How does an antibody grip a helical surface where positively charged arginines lie among leucines, an isoleucine and aromatic rings? It has to accommodate charged and oily groups side by side. That is the problem posed by this site on the Mu-like prophage protein gp16 from Enterobacterales.

The target sequence is: MRRNLIRLVHTGKTRLGWDDETYRDVLARQTGKRSAGDCSDTELEKMVLYMRTQGFAPSSHGRRPRVATRASGDVGQD

The starting binder, an antibody Fv, is: VH: QVHLQQSGAELLRPGTSVKMSCKASGYLFDWDLLGWTKQRPGHGLEWIGDIILITDKINYNEKFKGKATLTADKSSSTAYMQFSSLTSEDSAIYYCARISLLLSDDDDGDYWGQGTSVTVSS VL: DIILTQDELSNPVTSGESVSISCRSSKSLKDIDGDYYLNWFLQRPGQSPQLLIYLASNRASGVSDRFSGSGSGTDFTLEISRVKAEDVGVYYCQQDDDLPLTFGGGTKLEIK

Modelled complex:
């Protein structure tokens, strides 16, 4: 789980086109931490969920999806 | 079981275009990062680009920008890649591959289709 | 673009021996969090690539513990212990530290 969460955070960073400064600022705001290595699993999940709102969500009119319709094996996503 | 089924081999003339498909089964298609990779003998593997299926956000390798077009049809769980203005350098095997964006531990692997062989000849 | 260089193996490998495969990167693959985004794939003859190792040292689900990855900075190694016939194929390193994603040229493993 943890290693996969780290991969997802990194994938979010690269596919959103964030530079290191932006990434670090967002990570601090979402988790209170300066490095993903210092985050709990719950804090990493928060980061992934935030990244979903920034480009892992439907692009129509900038609105965020409120609920994932179905996610096999996921719990408590909203 | 995750399965990616790619469309069949193509024999095409230079200057035409091709649209190949990658159909997914056994998982939630919408929650994927789906990438495309080119393999030519003697040239190794080249990443073409990928698409975040839930948002349709696409990242292209600059080398393939304007050449490749990535799309998806979520209702049929099928991703597409179209190549335009074909040349002999486009003769290759093209793979689709997926990484799940779900938060589940079960989704740490890459899954690859079987490849689509494209041959461009005069 | 990040260039990955893989060396050829000098000799075919005897079944049951161990082998090391190297990958060198044109720049450090250490991200801001200190993780190394270097993956290893195996492509068996006539098959599509299969992920073996991610984050330099983590085995993907279902991959034998005979495979291990190591390295840091620009130098990475895949170790294969007790090589079997099923390990024959081409091994590719691949970086996903930055876009565009890039692959090494591949290292062919043959068994004598």

All structures and binding effects here are model predictions, so experiments might show something different. Binder residues carry H: for the heavy chain or L: for the light chain, target residues have no prefix, and numbering runs sequentially along each chain. Each round makes one replacement in the reference, meaning the best design so far.

What is the net effect on binding of changing H:isoleucine 54 to leucine?

No net effect is predicted, and the starting design remains the reference. In CDR-H2, the isoleucine only grazes Phe56, Ala57 and Pro58, whereas leucine settles against Pro58. Elsewhere, H:Asp105 gains a backbone hydrogen bond with Asn4, and L:Tyr37 meets Arg7. This loosely engaged position seems to accept either isomer.

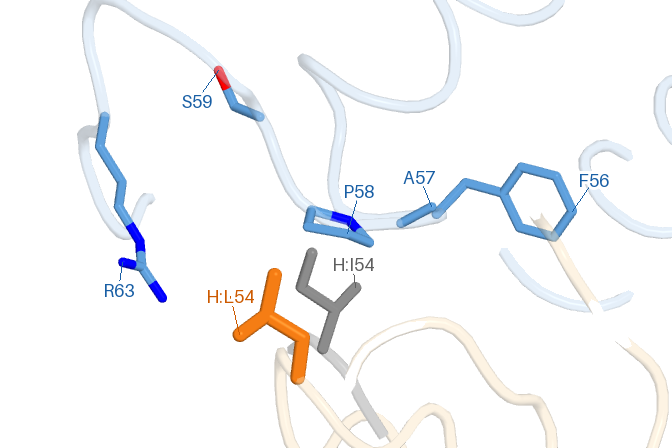
H:isoleucine 54 to leucine is shown near Phe56, Ala57 and Pro58, with the old side chain gray, the new one orange and target residues blue. The close-ups each come from a single predicted structure, whose polar contacts are dashed; the text follows the consensus of the predictions, so the two can differ.

True or false: would L:aspartate 97 to glutamine boost affinity for the target?

False; predicted affinity stays level, and the replacement is not kept. Both residues at this CDR-L3 position hydrogen-bond to His10 through the backbone, an interaction that needs no particular side chain. H:Thr55 and H:Asn59 lose their hydrogen bonds to the backbones of Gly55 and Arg15, at no evident cost.

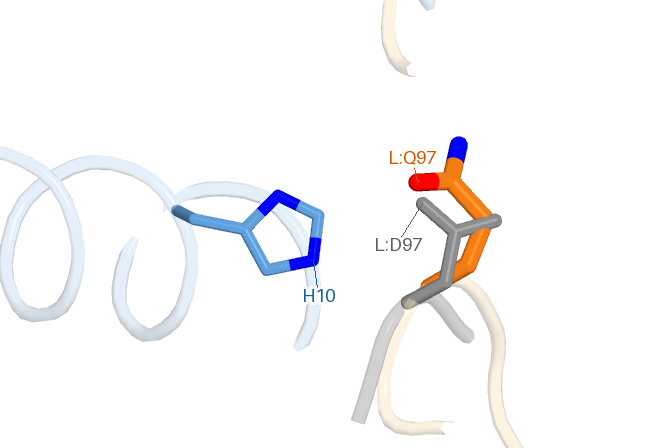
L:aspartate 97 to glutamine is shown beside His10.

In which direction, if any, does binding move with H:aspartate 50 to isoleucine?

Downward: modelled binding deteriorates, so aspartate stays. This CDR-H2 residue lies against Arg15 and forms a salt bridge with it. The isoleucine variant cannot be placed reliably on the target, so its contacts are unknown. A likely cause is that a hydrocarbon leaves the arginine without its negative partner.

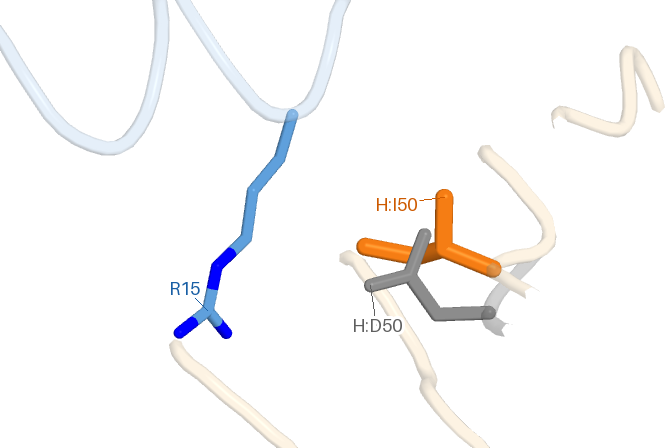
H:aspartate 50 to isoleucine is shown with Arg15.

If H:leucine 28 to phenylalanine goes into the binder, is the complex more or less stable?

It is predicted to be about equally stable, and the reference stands. Neither side chain keeps a steady hold on the target from this CDR-H1 position. The binder shifts its placement, but the larger ring apparently finds nothing useful to cover.

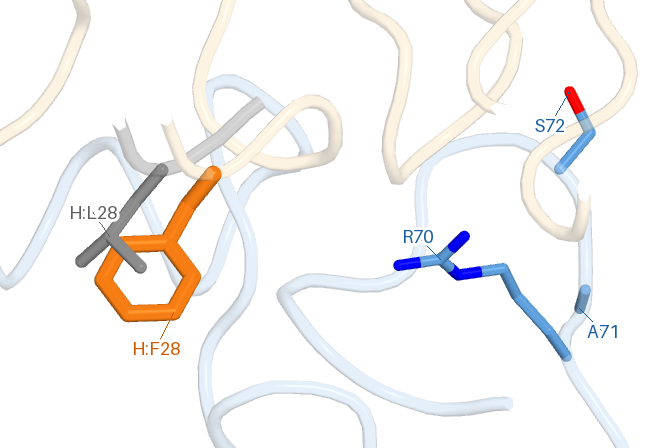
H:leucine 28 to phenylalanine appears with Arg70, Ala71 and Ser72.

What does H:leucine 103 to phenylalanine do to binding overall?

It has no net computed effect, and leucine is retained. From CDR-H3, leucine rests on Val48 and Leu49. Phenylalanine keeps both and also reaches Leu5, Glu45 and Arg52, while L:Asp31 gains a hydrogen bond to His10. The ring fits this partly oily patch, but touching more of the target does not by itself improve a design.

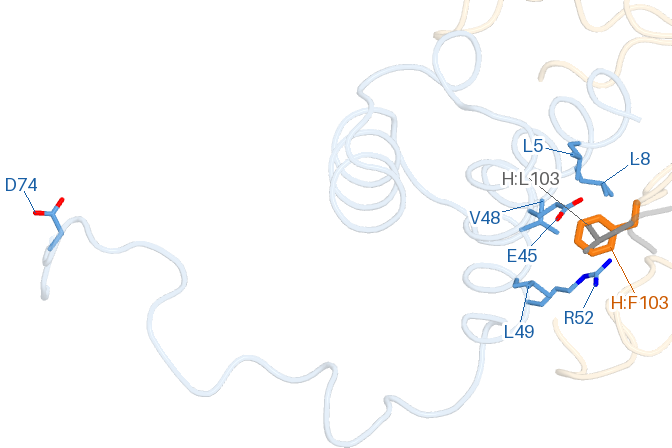
H:leucine 103 to phenylalanine is shown among Leu5, Glu45, Val48, Leu49 and Arg52.

Is it true that L:aspartate 33 to leucine raises affinity?

No; predicted affinity goes down, and the replacement is dropped. The CDR-L1 aspartate nestles against Tyr23, Ser35 and Ala36, hydrogen-bonding to the first two and to the backbone of the third. Leucine keeps only the packing against Tyr23, and L:Asn58 also loses its hydrogen bond to Arg3. This cluster of donors appears to need an acceptor, which a leucine side chain cannot supply.

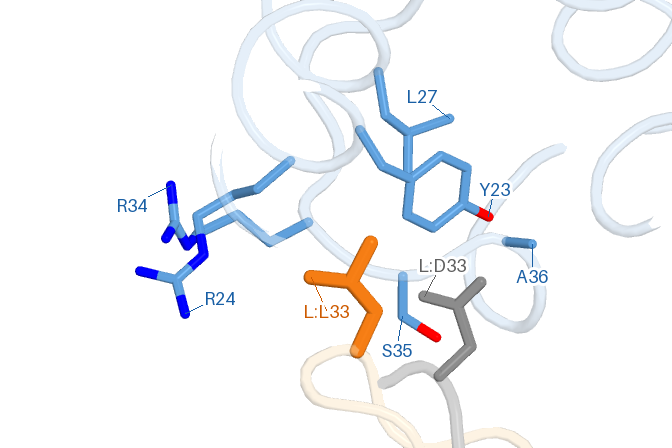
L:aspartate 33 to leucine is shown with Tyr23, Arg24, Ser35 and Ala36.

Which way does binding go with H:aspartate 50 to tryptophan?

Sharply downward in the prediction, so the reference is unchanged. Tryptophan cannot reproduce the salt bridge to Arg15, and no trustworthy bound arrangement emerges. With isoleucine also unfavorable here, the missing charge is a plausible shared cause, and the bulk of the indole ring may account for the larger loss.

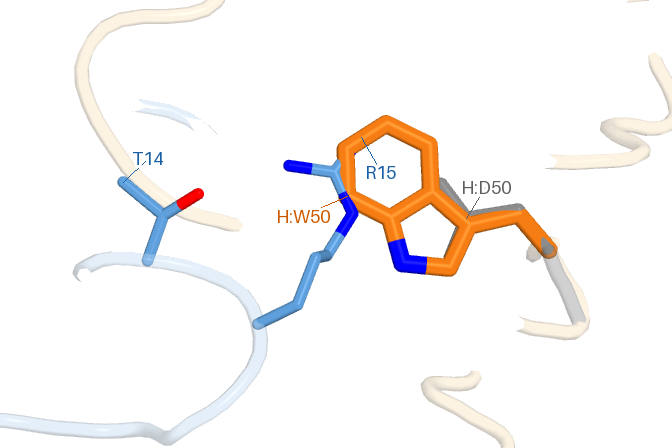
H:aspartate 50 to tryptophan is shown near Thr14 and Arg15, with the variant laid onto the earlier design's pose.

Does L:leucine 101 to serine make the complex more or less stable?

The modelled complex is about equally stable, and serine is not adopted. Leucine in CDR-L3 merely brushes Arg15, and serine makes no lasting contact. The binder repositions and L:Tyr37 comes against Arg7. The leucine probably contributes too little for its removal to matter.

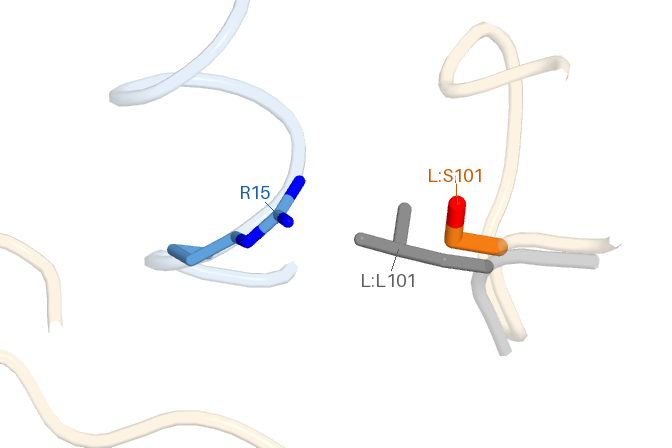
L:leucine 101 to serine appears with Arg15.

What is the net result for binding of H:leucine 101 to proline?

A net gain is predicted, and this variant becomes the reference. The CDR-H3 leucine makes a backbone hydrogen bond to Arg52, while proline gives that up and only skims Leu8. Farther away, L:Asp31 gains a hydrogen bond to His10 and L:Asp35 a salt bridge with Arg3, although H:Asn59 loses its bond to the Arg15 backbone. Proline's own contacts do not explain the gain; its ring restricts the backbone and may favor a helpful loop shape.

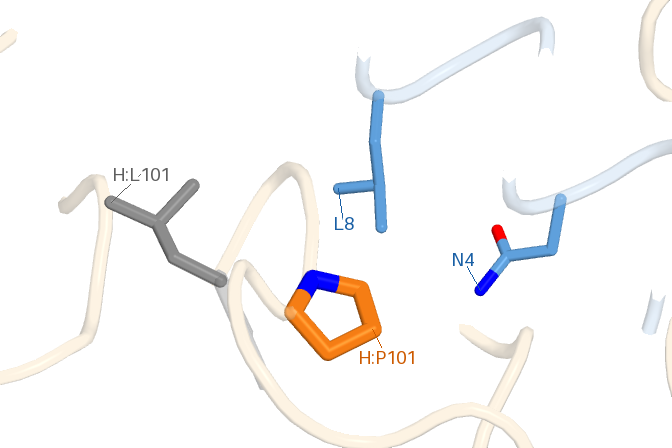
H:leucine 101 to proline is shown with Asn4 and Leu8.

True or false: does L:leucine 55 to phenylalanine strengthen binding?

False; computed affinity falls steeply, and leucine stays. In the reference, this CDR-L2 residue leans on Arg3. Phenylalanine spreads across Arg3, Ile6 and Arg7, so the loss is not obvious from contacts alone. One reading is that a rigid ring is too large to sit comfortably against this helix.

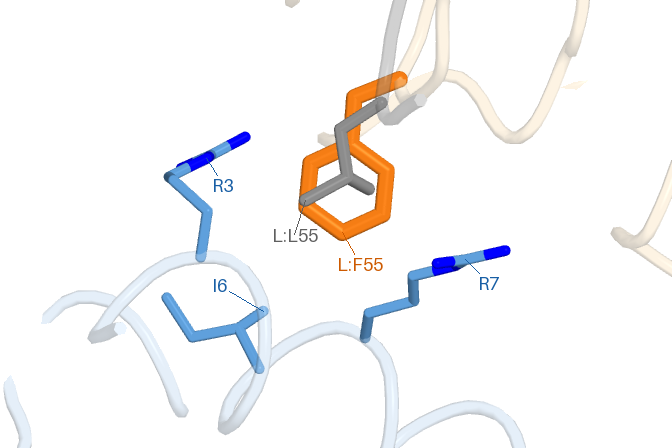
L:leucine 55 to phenylalanine is shown against Arg3, Ile6 and Arg7.

For L:aspartate 31 to alanine, what is the direction of any change in binding?

Downward: binding is expected to weaken, so aspartate is kept. It lies against His10 from CDR-L1 and hydrogen-bonds to it, whereas alanine hardly reaches it. L:Ile32 also loses its backbone bond to Arg24, and L:Asp33 lets go of Tyr23. New packing between H:Trp31 and Phe56 does not compensate, and the aspartate may help to position its loop neighbors.

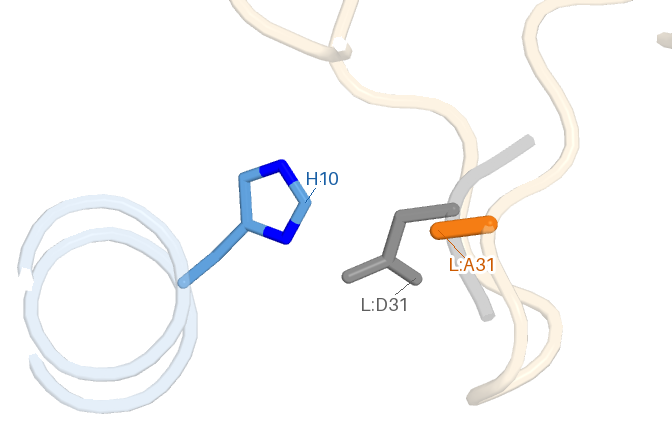
L:aspartate 31 to alanine appears beside His10.

With L:aspartate 96 to serine, would the complex be more or less stable?

About equally stable, by prediction, which leaves the reference in place. The backbone hydrogen bond from this CDR-L3 position to His10 survives, which may be why serine is tolerated. The binder shifts, and H:Ile54 and H:Thr55 come away from Phe56 without an apparent penalty.

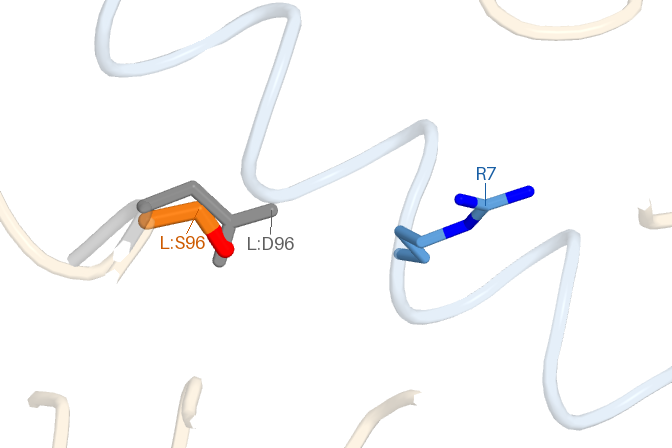
L:aspartate 96 to serine is shown with Arg7.

On balance, how does L:isoleucine 32 to threonine affect binding?

It brings a net loss in modelled binding and is set aside. The CDR-L1 isoleucine lies across Asp20, Tyr23 and Arg24, with a backbone hydrogen bond to Arg24. Threonine hydrogen-bonds to Asp20 and Arg24 but gives up the packing, while L:Asp31 loses its bond to His10 and L:Asp33 its packing on Tyr23. Nonpolar bulk seems more valuable here, perhaps because new hydrogen bonds must compete with water.

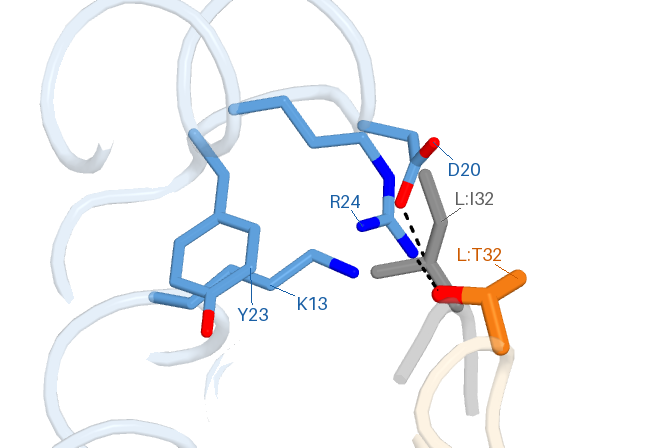
L:isoleucine 32 to threonine is shown among Lys13, Asp20, Tyr23 and Arg24.

Is it true or false that H:leucine 103 to threonine improves affinity?

False; predicted affinity holds level, and the reference stands. In this design the leucine has only a glancing contact with Arg52, and threonine has no persistent contact. Since phenylalanine also makes no difference in an earlier round, this position appears tolerant of both size and polarity.

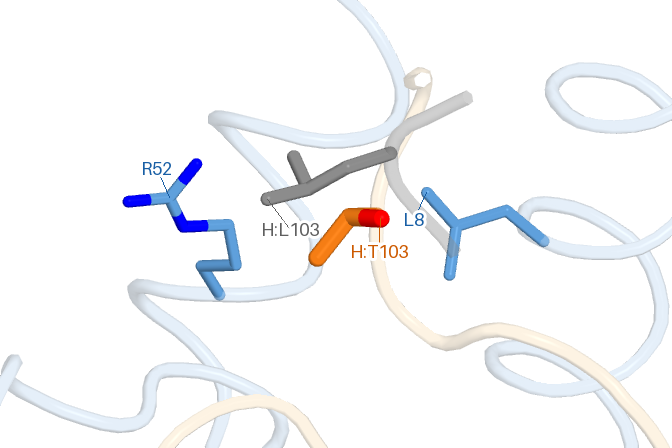
H:leucine 103 to threonine appears with Leu8 and Arg52.

Does binding move up, down or neither with L:leucine 55 to tryptophan?

Far down, according to the model, and the replacement is discarded. Leucine rests against Arg3, but the tryptophan variant yields no dependable complex to inspect. Together with the phenylalanine result, this suggests too little room for an aromatic side chain.

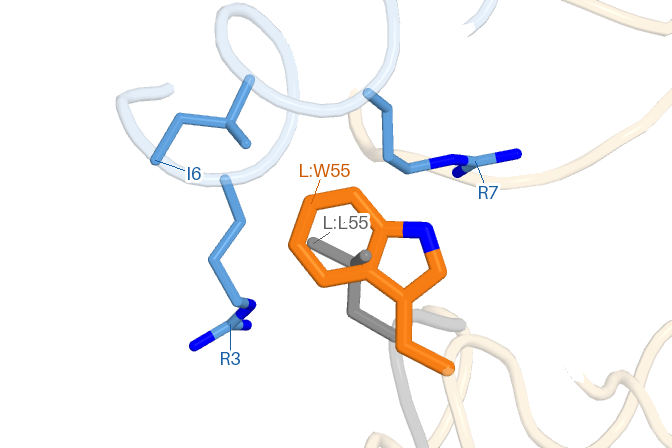
L:leucine 55 to tryptophan is shown with Arg3, Ile6 and Arg7.

If the binder takes L:aspartate 97 to leucine, does the complex gain or lose stability?

It is predicted to be more stable, and leucine joins H:Pro101 in the new reference. The backbone bond to His10 persists. Next door, L:Asp96 gains a salt bridge with Arg7, while L:Asp31 loses its hydrogen bond to His10. Removing the charge may not be the whole explanation, since glutamine gives no benefit in the starting design. Leucine may instead help CDR-L3 present its remaining aspartate to Arg7.

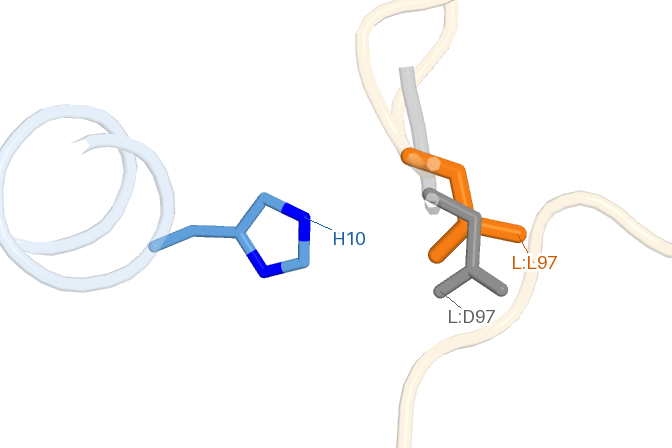
L:aspartate 97 to leucine is shown beside His10.

What net change in binding follows from L:aspartate 35 to phenylalanine?

A net gain is computed, and the replacement is carried into the reference. By now this CDR-L1 aspartate no longer shows its salt bridge with Arg3 and only grazes Ile6. Phenylalanine covers Ile6 and Gly37, and H:Leu102 comes to rest on Leu8. A ring plausibly suits this spot because isoleucine offers hydrocarbon and glycine allows a close approach.

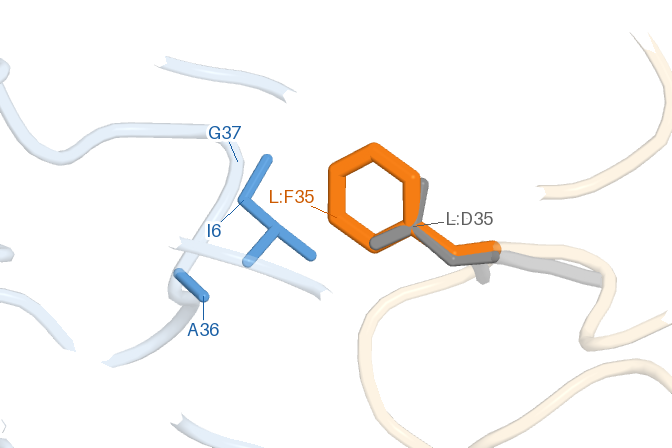
L:aspartate 35 to phenylalanine is shown with Ile6, Ala36 and Gly37.

True or false: would L:phenylalanine 35 to arginine increase affinity?

False; predicted affinity drops greatly, so phenylalanine stays. Arginine keeps contact with Ile6 but loses Gly37, and the binder shifts. H:Asp110 loses its salt bridge with Arg7, H:Leu102 leaves Leu8, and L:Asp33 no longer presses on Ser35. New backbone bonds from H:Ile99 and H:Asp108 to Arg7 do not make up for this. A positive charge is probably ill suited to a nonpolar patch near Arg3.

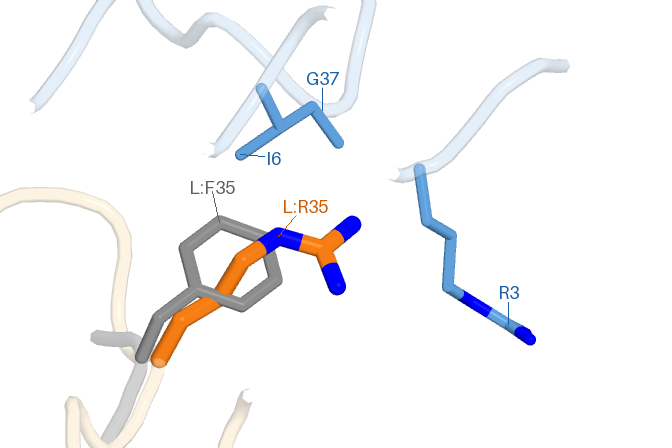
L:phenylalanine 35 to arginine is shown near Arg3, Ile6 and Gly37, with the old binder laid onto the new pose.

Which design comes out best overall?

It combines H:leucine 101 to proline, L:aspartate 97 to leucine and L:aspartate 35 to phenylalanine. It is predicted to bind far better than the starting design, and its interface is modelled with confidence.

Its sequence is: VH: QVHLQQSGAELLRPGTSVKMSCKASGYLFDWDLLGWTKQRPGHGLEWIGDIILITDKINYNEKFKGKATLTADKSSSTAYMQFSSLTSEDSAIYYCARISPLLSDDDDGDYWGQGTSVTVSS VL: DIILTQDELSNPVTSGESVSISCRSSKSLKDIDGFYYLNWFLQRPGQSPQLLIYLASNRASGVSDRFSGSGSGTDFTLEISRVKAEDVGVYYCQQDLDLPLTFGGGTKLEIK

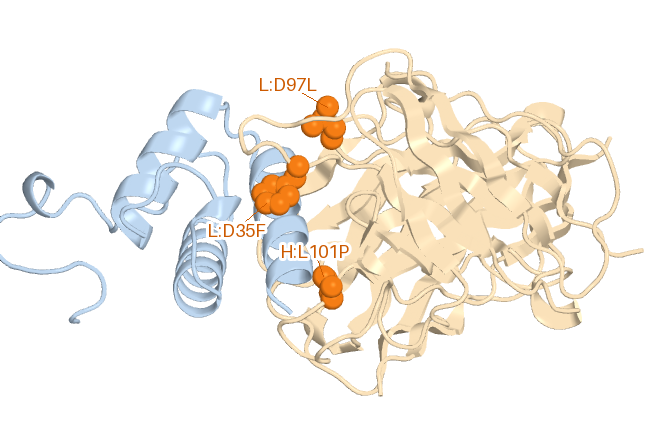
The whole final complex is shown with the target pale blue, the binder pale orange and the side chains that differ from the start as orange spheres.

What does this target want from a binder?

The predictions favor acidic side chains where they have specific partners: H:Asp50 at Arg15, and L:Asp33 among Tyr23, Arg24, Ser35 and Ala36. L:Asp31 is preferred to alanine, although its bond to His10 comes and goes. H:Asp110 and L:Asp96 pair with Arg7 in the final complex, but the former is untested, and the latter is tested only before its bridge appears.

They also favor nonpolar side chains of suitable size: isoleucine at L:32 against Tyr23 and its neighbors, phenylalanine at L:35 over Ile6 and Gly37, and leucine at L:55 against Arg3, Ile6 and Arg7. H:Pro101 and L:Leu97 seem to help indirectly, perhaps through loop shape, while the replacements tried at H:28, H:54, H:103 and L:101 matter little.

The choices to avoid, in these predictions, are aromatic rings at L:55, arginine at L:35, a smaller polar residue at L:32, and hydrophobic replacements for the aspartates at H:50 and L:33.